# Nanobody substitutions against a Bacillaceae DUF3939 protein

An aspartate in a loop marked this site on the DUF3939 domain-containing protein from Bacillaceae: every CDR of the starting 123-residue nanobody reached it. All structures and effects on binding here were a prediction model's presumably reasonable guesses, not measurements.

Target sequence: MFWSKRKKKKKQYPFIDVTIQDVRNAVITFSDRLSKGVFTTILVNEDNSIDFEQLAHIIGGIPTKNFYMSKETFDIFEEEEKEIPATLDSVQRAVDGYVKQFKQPPIITFDPNFRVNYHVLMQEGFLDFRPDIPLYIHKDGMITHIKPSK

Starting nanobody: EVQLVESGGGLVQAGGSLRLFCAASGFTVSDYNTSWLRQAPGKRREWVALINVWGWTDYADSVKDRFTISRDNAKNTVSLQMNSLKPEDTAIYFCARWDGGRVRILPQPARYWGQGTQVTVSS

Structure prediction before any mutation:
């Protein structure tokens, strides 16, 4: 029983080159179509890679490169930065827990860039490791690895 | 159960004002970030305004200086004062609660939002 591909060839998508912005736009379109209460994280695999089979009908193909997404912040990354999403997820959960309990942001006091205070998060038991990159908090409580420029 | 109910929408002439209300039940509104979102016909849902757990506010550039978000903890409500309304502000407005995610980059992942209230601005 060799390849009987005639009767099941429904949605065969080509492999394509896409930009990170194309991926962002596709994720936004996908998110807009979700039912209330369904989270965009259904696109994200355990290793933070994006499941492009769910996006192929929006993008018009399967990207030839891997892209990665934070489950908590929805930031998208290329292969070179694939380690960052997991760190973002862990720290965002810690920040959210701290803010819920203390009604204060866990930032370094008087820091003009609102850097996350890892010491405070670890001391209060919200984070069990010290990240090796600096992270910053936006007004919406979301963290970012990109230093704010004002 | 967690519920959000928007009210205060209606028809208003350009240059006019409206105040929207979001009544929360099943949770304490000051424990979470609250956003206002809007969706115009044929367009994507967009973020309008935010008040966070510790009281900071932020606004989309298109509404900055015209809209004001505020929270009344005693009534467990969030409101949106909308001044100098333009026809481009015509949309269904939603109040949303969320624990994380970037509102400006992705319109989701607000975990809960209400059914919305219609605002129509006529010229």
């Amino acid at each position: 029983m060799f390849w009987s591909k005639r009767k099941k060839k429904k949605k065969q998508y080509p492999f394509i080159d896409v930009t990170i912005q194309d991926v962002r736009n596709a994720v936004i379109t996908f998110s807009d179509r979700l039912s209330k209460g369904v989270f965009t994280t259904i696109l994200v695999n355990e290793d933070n890679s994006i499941d492009f089979e769910q996006l192929a009908h929006i993008i018009g193909g399967i990207p030839t490169k891997n892209f990665y997404m934070s489950k908590e912040t929805f930031d998208i990354f290329e292969e070179e930065e694939k380690e960052i999403p997991a760190t973002l997820d862990s720290v965002q959960r810690a920040v959210d827990g701290y803010v819920k309990q203390f009604k204060q942001p866990p930032i370094i006091t008087f820091d003009p860039n609102f850097r996350v205070n890892y010491h405070v998060l670890m001391q209060e038991g919200f984070l069990d490791f010290r990240p090796d990159i600096p992270l910053y908090i936006h007004k919406d409580g979301m963290i970012t690895h990109i230093k704010p420029s004002k | 159960e967690v519920q959000l109910v928007e009210s205060g929408g209606g028809l208003v002439q350009a240059g006019g004002s409206l105040r929207l209300f979001c009544a929360a039940s099943g949770f304490t509104v000051s424990d979470y970030n609250t956003s206002w979102l809007r969706q115009a016909p044929g367009k994507r849902r967009e973020w309008v305004a935010l008040i966070n757990v510790w009281g900071w506010t932020d606004y989309a550039d298109s509404v900055k200086d015209r809209f004001t978000i505020s929270r009344d903890n005693a009534k467990n409500t969030v409101s949106l004062q909308m001044n100098s309304l333009k026809p481009e502000d015509t949309a269904i407005y939603f109040c949303a609660r969320w624990d994380g995610g970037r509102v400006r980059i992705l319109p989701q992942p607000a975990r809960y939002w209400g059914q919305g209230t219609q605002v129509t601005v006529s010229s």

Numbering is sequential along each chain, not by an antibody scheme. The aspartate, target Asp140, met binder Asn33, Leu50 and Trp98. Each round compared a nanobody variant with the reference, the best design up to then.

## Round 1: Thr57Glu and Pro109Ile

Thr57 in CDR2 grazed target Lys139, and Pro109 in CDR3 had no lasting contact. The variant ranked about level with the start and was set aside. Glu57 stayed marginal, while Ile109 reached target Thr40 and Phe74 without evident benefit.

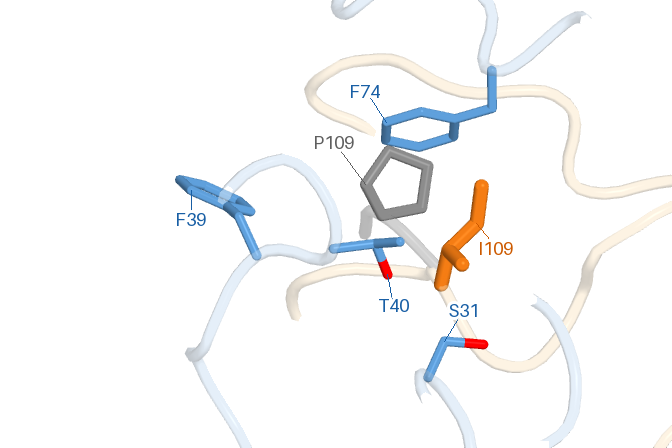
Pro109Ile, with the old side chain gray, the new one orange, and target Ser31, Phe39, Thr40 and Phe74 blue. These views use one predicted model apiece and draw its polar contacts as dashes; the discussion ignores those that don't recur across predictions.

## Round 2: Val53Leu and Gly101Pro

Val53 in CDR2 rested against target Val99 and Lys103; Gly101 in CDR3 skimmed target Glu72, Phe74, Asp140 and Met142. The ranking hardly moved, so the reference stayed. In a shifted pose, Leu53 kept the same partners and Pro101 met target Asp96 and Val99. New backbone hydrogen bonds may have offset losses, including binder Asp31's salt bridge to target Lys103.

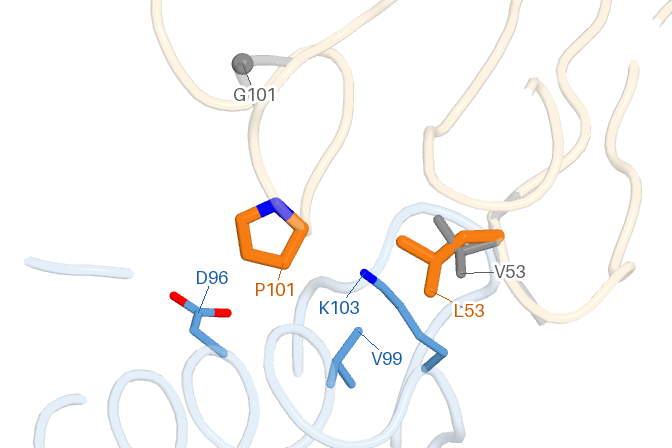
Gly101Pro and Val53Leu by target Asp96, Val99 and Lys103, with the old binder laid onto the new pose.

## Round 3: Val53Leu and Pro109Asn

Val53 touched target Val99 and Lys103, while Pro109 lacked a steady partner. This pair was computed to be roughly neutral and was not kept. Leu53 retained only Val99, and Asn109 merely brushed the target around Thr40 and Phe74.

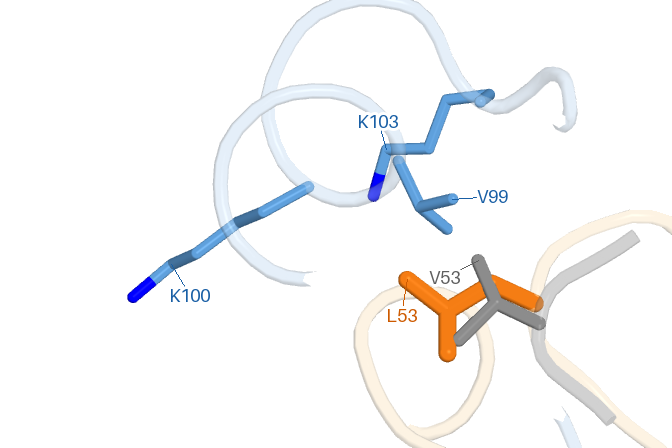
Val53Leu beside target Val99, Lys100 and Lys103.

## Round 4: Leu106Phe

Leu106 in CDR3 had no consistent hold on the target. Its replacement ranked better and became the reference. Phe106 lay against target Val27 and Ile28, on a helix, and Phe74, on a strand. The larger ring probably bridged a hydrophobic patch that leucine had missed in this background.

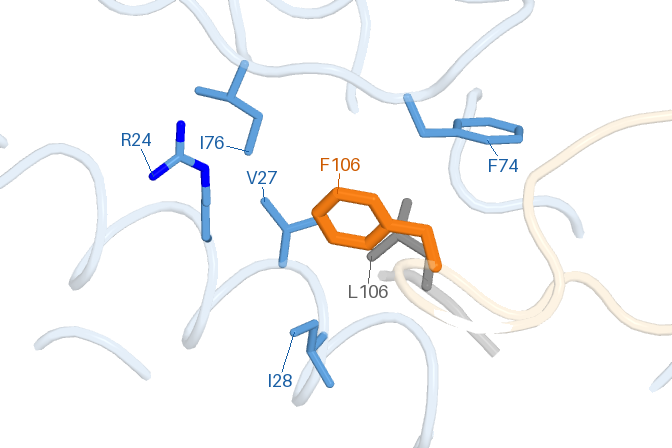
Leu106Phe among target Arg24, Val27, Ile28, Phe74 and Ile76.

## Round 5: Leu50Asp and Gly101Ala

Leu50 in CDR2 leaned on target Asp140, and Gly101 lightly touched target Glu72, Phe74 and Met142. The variant ranked far worse and was dropped. Its pose was too uncertain to assign contacts. Repulsion between binder Asp50 and target Asp140 was a plausible cause, though Ala101 could have contributed.

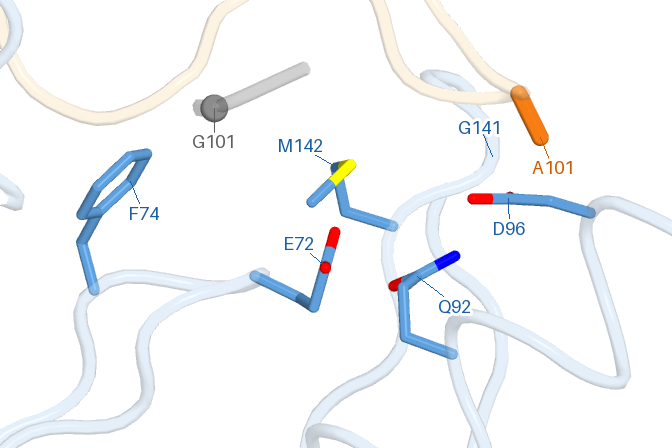
Gly101Ala near target Glu72, Phe74 and Met142, with the variant laid onto the earlier design's pose.

## Round 6: Phe106Ile and Gln108Ser

Phe106 covered target Val27, Ile28 and Phe74. Gln108, also in CDR3, contacted target Phe39 and Phe74 and hydrogen-bonded to Thr40. Computed to be unfavorable, the pair was discarded. Ile106 held only Phe74, and Ser108 scarcely reached target Ser31 and Asp32. Either smaller side chain could have been responsible.

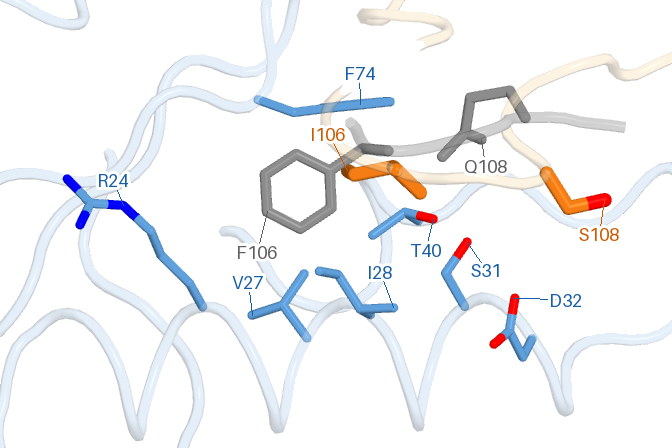
Phe106Ile and Gln108Ser with target Val27, Ile28, Ser31, Asp32, Thr40 and Phe74.

## Round 7: Thr57Ile and Pro109Asn

Thr57 and Pro109 made glancing contact with target Lys139 and Phe39, respectively. This variant ranked better, and both substitutions were carried forward. Ile57 had no stable contact, whereas Asn109 hydrogen-bonded to target Ser31 and Thr40, including the latter's backbone, and rested on Phe74. Binder Ile105 gained target Ile28, while binder Asn52 lost its bond to the target's Lys139 backbone.

The new amide seemed the likelier contributor. Since it brought no gain in round 3, it may have needed Phe106 or Ile57 alongside it.

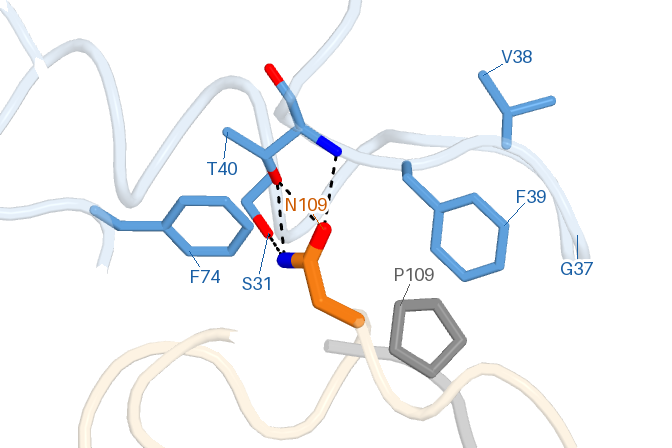
Pro109Asn beside target Ser31, Phe39, Thr40 and Phe74.

## Round 8: Leu50Asn and Asn52Thr

Leu50 sat against target Asp140, and its CDR2 neighbor Asn52 just reached target Lys139. The result ranked far better and took over as the reference. Asn50 hydrogen-bonded to the Asp140 backbone, which binder Asn33 released, and Thr52 skirted target residues 139 to 141. Binder Asp58 gained a salt bridge to Lys139, while binder Trp54 and Trp56 added target Gly141 and Ile137, respectively.

A neutral amide probably suited this polar loop better than leucine or a negatively charged aspartate, and threonine may have let it settle. Neither substitution was tested alone.

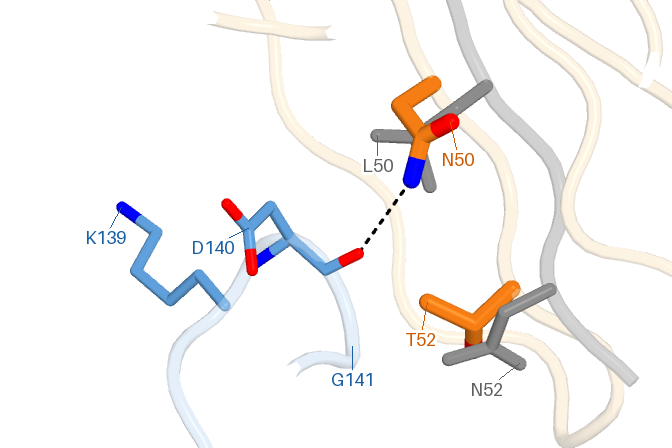
Leu50Asn and Asn52Thr by target Lys139, Asp140 and Gly141.

## Round 9: Val53Leu and Phe106Leu

Val53 met target Val99 and Lys103, and Phe106 spanned target Val27, Ile28, Ser31 and Phe74. With the ranking essentially unchanged, the reference stood. Leu53 kept only Lys103. Leu106 now reached target Ile28, Ser31, Thr40 and Phe74, suggesting that leucine could serve once the surrounding interface had changed.

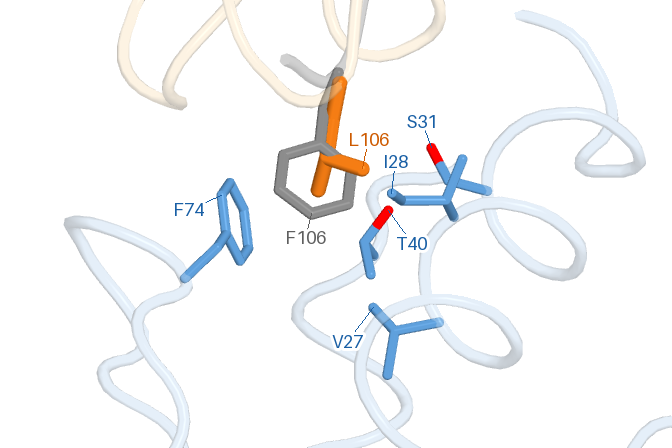
Phe106Leu with target Val27, Ile28, Ser31, Thr40 and Phe74.

## Round 10: Trp98Gly

Trp98 in CDR3 lay over target Asp140 and Met142. Removing its side chain was computed to be about neutral, and the reference was retained. Gly98 made no persistent contact, so the tryptophan's contacts apparently added little.

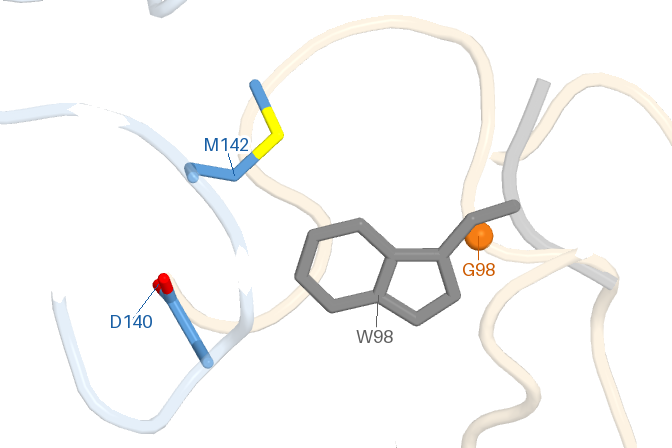
Trp98Gly beside target Asp140 and Met142.

## Round 11: Asp31Asn and Phe106Val

Asp31 in CDR1 formed a salt bridge with target Lys103, and Phe106 touched target Val27, Ile28, Ser31 and Phe74. The pair ranked worse and was rejected. Asn31 hydrogen-bonded to Lys103 instead, and Val106 reached only Phe74. As with isoleucine in round 6, a beta-branched residue seemed to cover the patch poorly, although the lost charge may also have mattered.

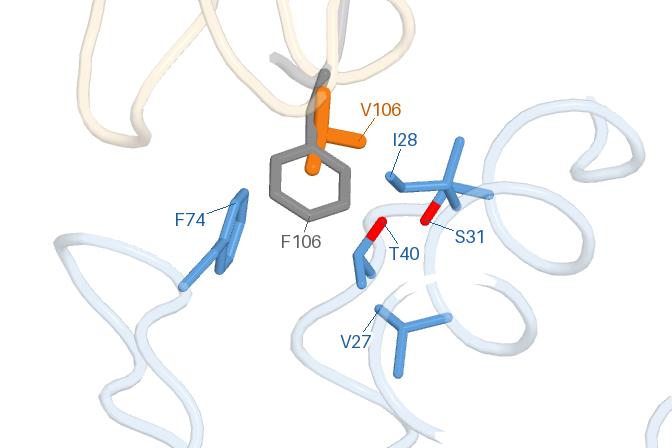
Phe106Val among target Val27, Ile28, Ser31, Thr40 and Phe74.

## Round 12: Phe106Leu and Asn109Phe

Phe106 occupied the target patch around Ile28, while Asn109 hydrogen-bonded to target Thr40 and touched Phe74. The combination was computed to be strongly unfavorable and went no further. Phe109 pressed against target Ser31, Thr40 and Phe74 without that bond, and Leu106 kept only Ile28. Given leucine's tolerance in round 9, the bulky ring at 109 was the likelier cause, perhaps by displacing Leu106.

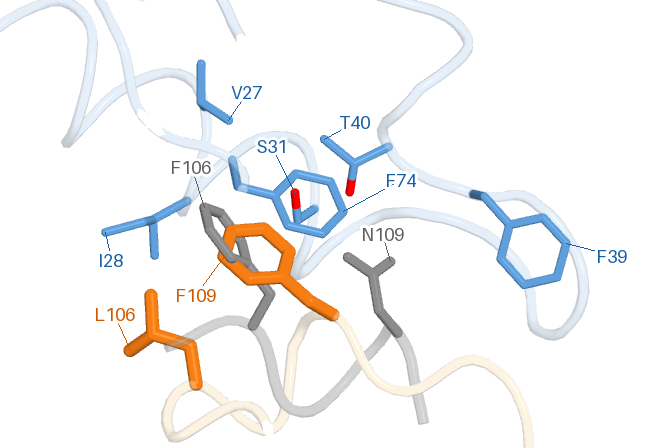
Asn109Phe and Phe106Leu with target Ile28, Ser31, Thr40 and Phe74.

## Round 13: Thr52Asn and Phe106Leu

Thr52 only fringed target Lys139, Asp140 and Gly141; Phe106 bridged the target's Ile28 helix and Phe74. This variant ranked far worse, leaving the reference in place. Leu106 had the same partners as in round 9, which pointed toward position 52. Asn52's own faint contacts explained little, but binder Asn50 lost its bond to the Asp140 backbone, suggesting an indirect effect.

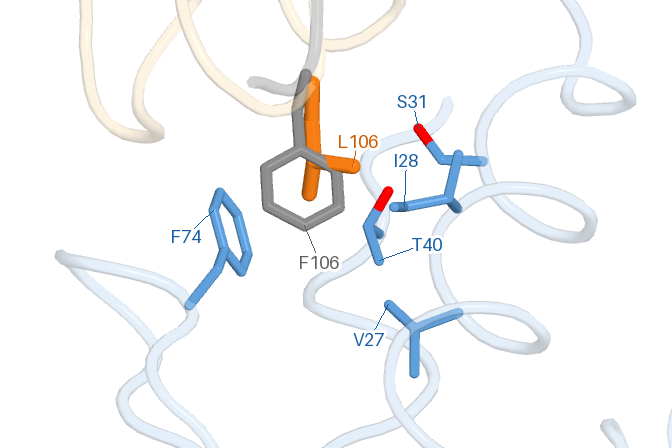
Phe106Leu beside target Val27, Ile28, Ser31, Thr40 and Phe74.

## Round 14: Asp58Gln

Asp58 in CDR2 lay against target Lys139 in a salt bridge. Glutamine ranked about the same and was not adopted. It only grazed target His138, Lys139 and Asp140, so the bridge appeared dispensable, perhaps because water competes for exposed charges.

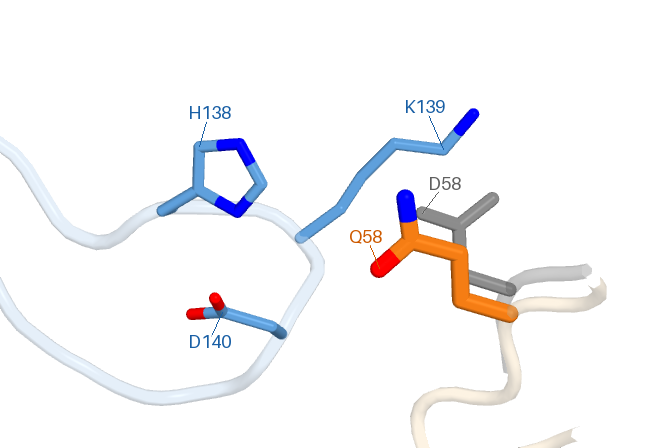
Asp58Gln near target His138, Lys139 and Asp140.

## Round 15: Gly101Phe and Gln108Thr

Gly101 skimmed target Glu72, Phe74 and Met142, and Gln108 rested on target Ser31 and Asp32. The substitutions were computed to be unfavorable and were left out. Phe101 met target Phe39 and Phe74, and Thr108 hydrogen-bonded to Ser31 and Asp32. However, binder Arg102, Ile105 and Asn109 lost their packing against target Asp140, Ile28 and Phe74, respectively, which may have outweighed the gains.

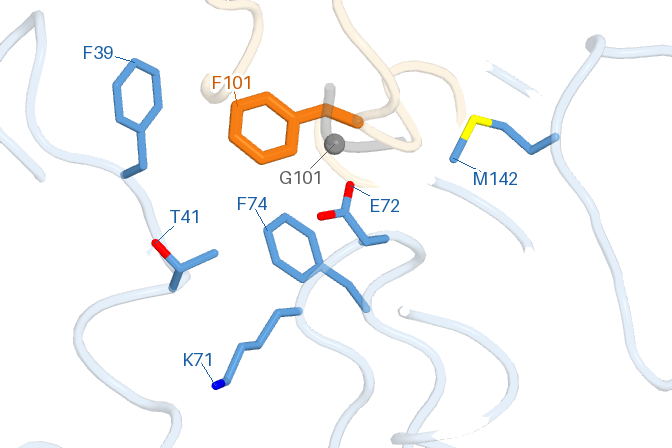
Gly101Phe among target Phe39, Glu72, Phe74 and Met142.

## The final design: Leu50Asn, Asn52Thr, Thr57Ile, Leu106Phe and Pro109Asn

The round 8 variant was the best overall. It ranked far better than the start, with a confidently predicted interface.

Final nanobody: EVQLVESGGGLVQAGGSLRLFCAASGFTVSDYNTSWLRQAPGKRREWVANITVWGWIDYADSVKDRFTISRDNAKNTVSLQMNSLKPEDTAIYFCARWDGGRVRIFPQNARYWGQGTQVTVSS

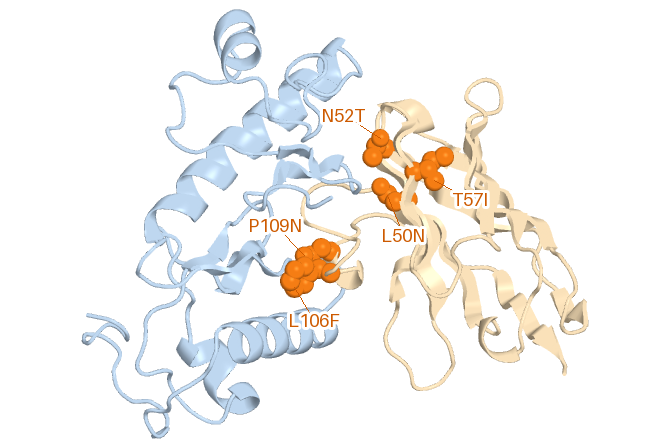
The final complex, with the target pale blue, the binder pale orange and side chains differing from the start as orange spheres.

## What the predictions favored

At the target's Asp140 loop, the predictions favored binder Asn50, a neutral amide bonded to the backbone, paired with Thr52. Binder Trp54 and Trp56 supplied aromatic packing nearby, and Arg102 and Arg104 formed salt bridges with target Asp140, though none of these was varied.

Around target Ile28 and Phe74, they favored a hydrophobic side chain at binder position 106 that reached both: phenylalanine, or leucine in a suitable background. Beside it, a small polar Asn109 bonded to target Thr40 was preferred.

Binder positions 53, 58 and 98 tolerated the substitutions tried. The choices to avoid, all inferred from paired substitutions, were aspartate at 50, asparagine at 52 alongside Asn50, beta-branched residues at 106, phenylalanine at 101 or 109, and possibly shorter side chains at 108.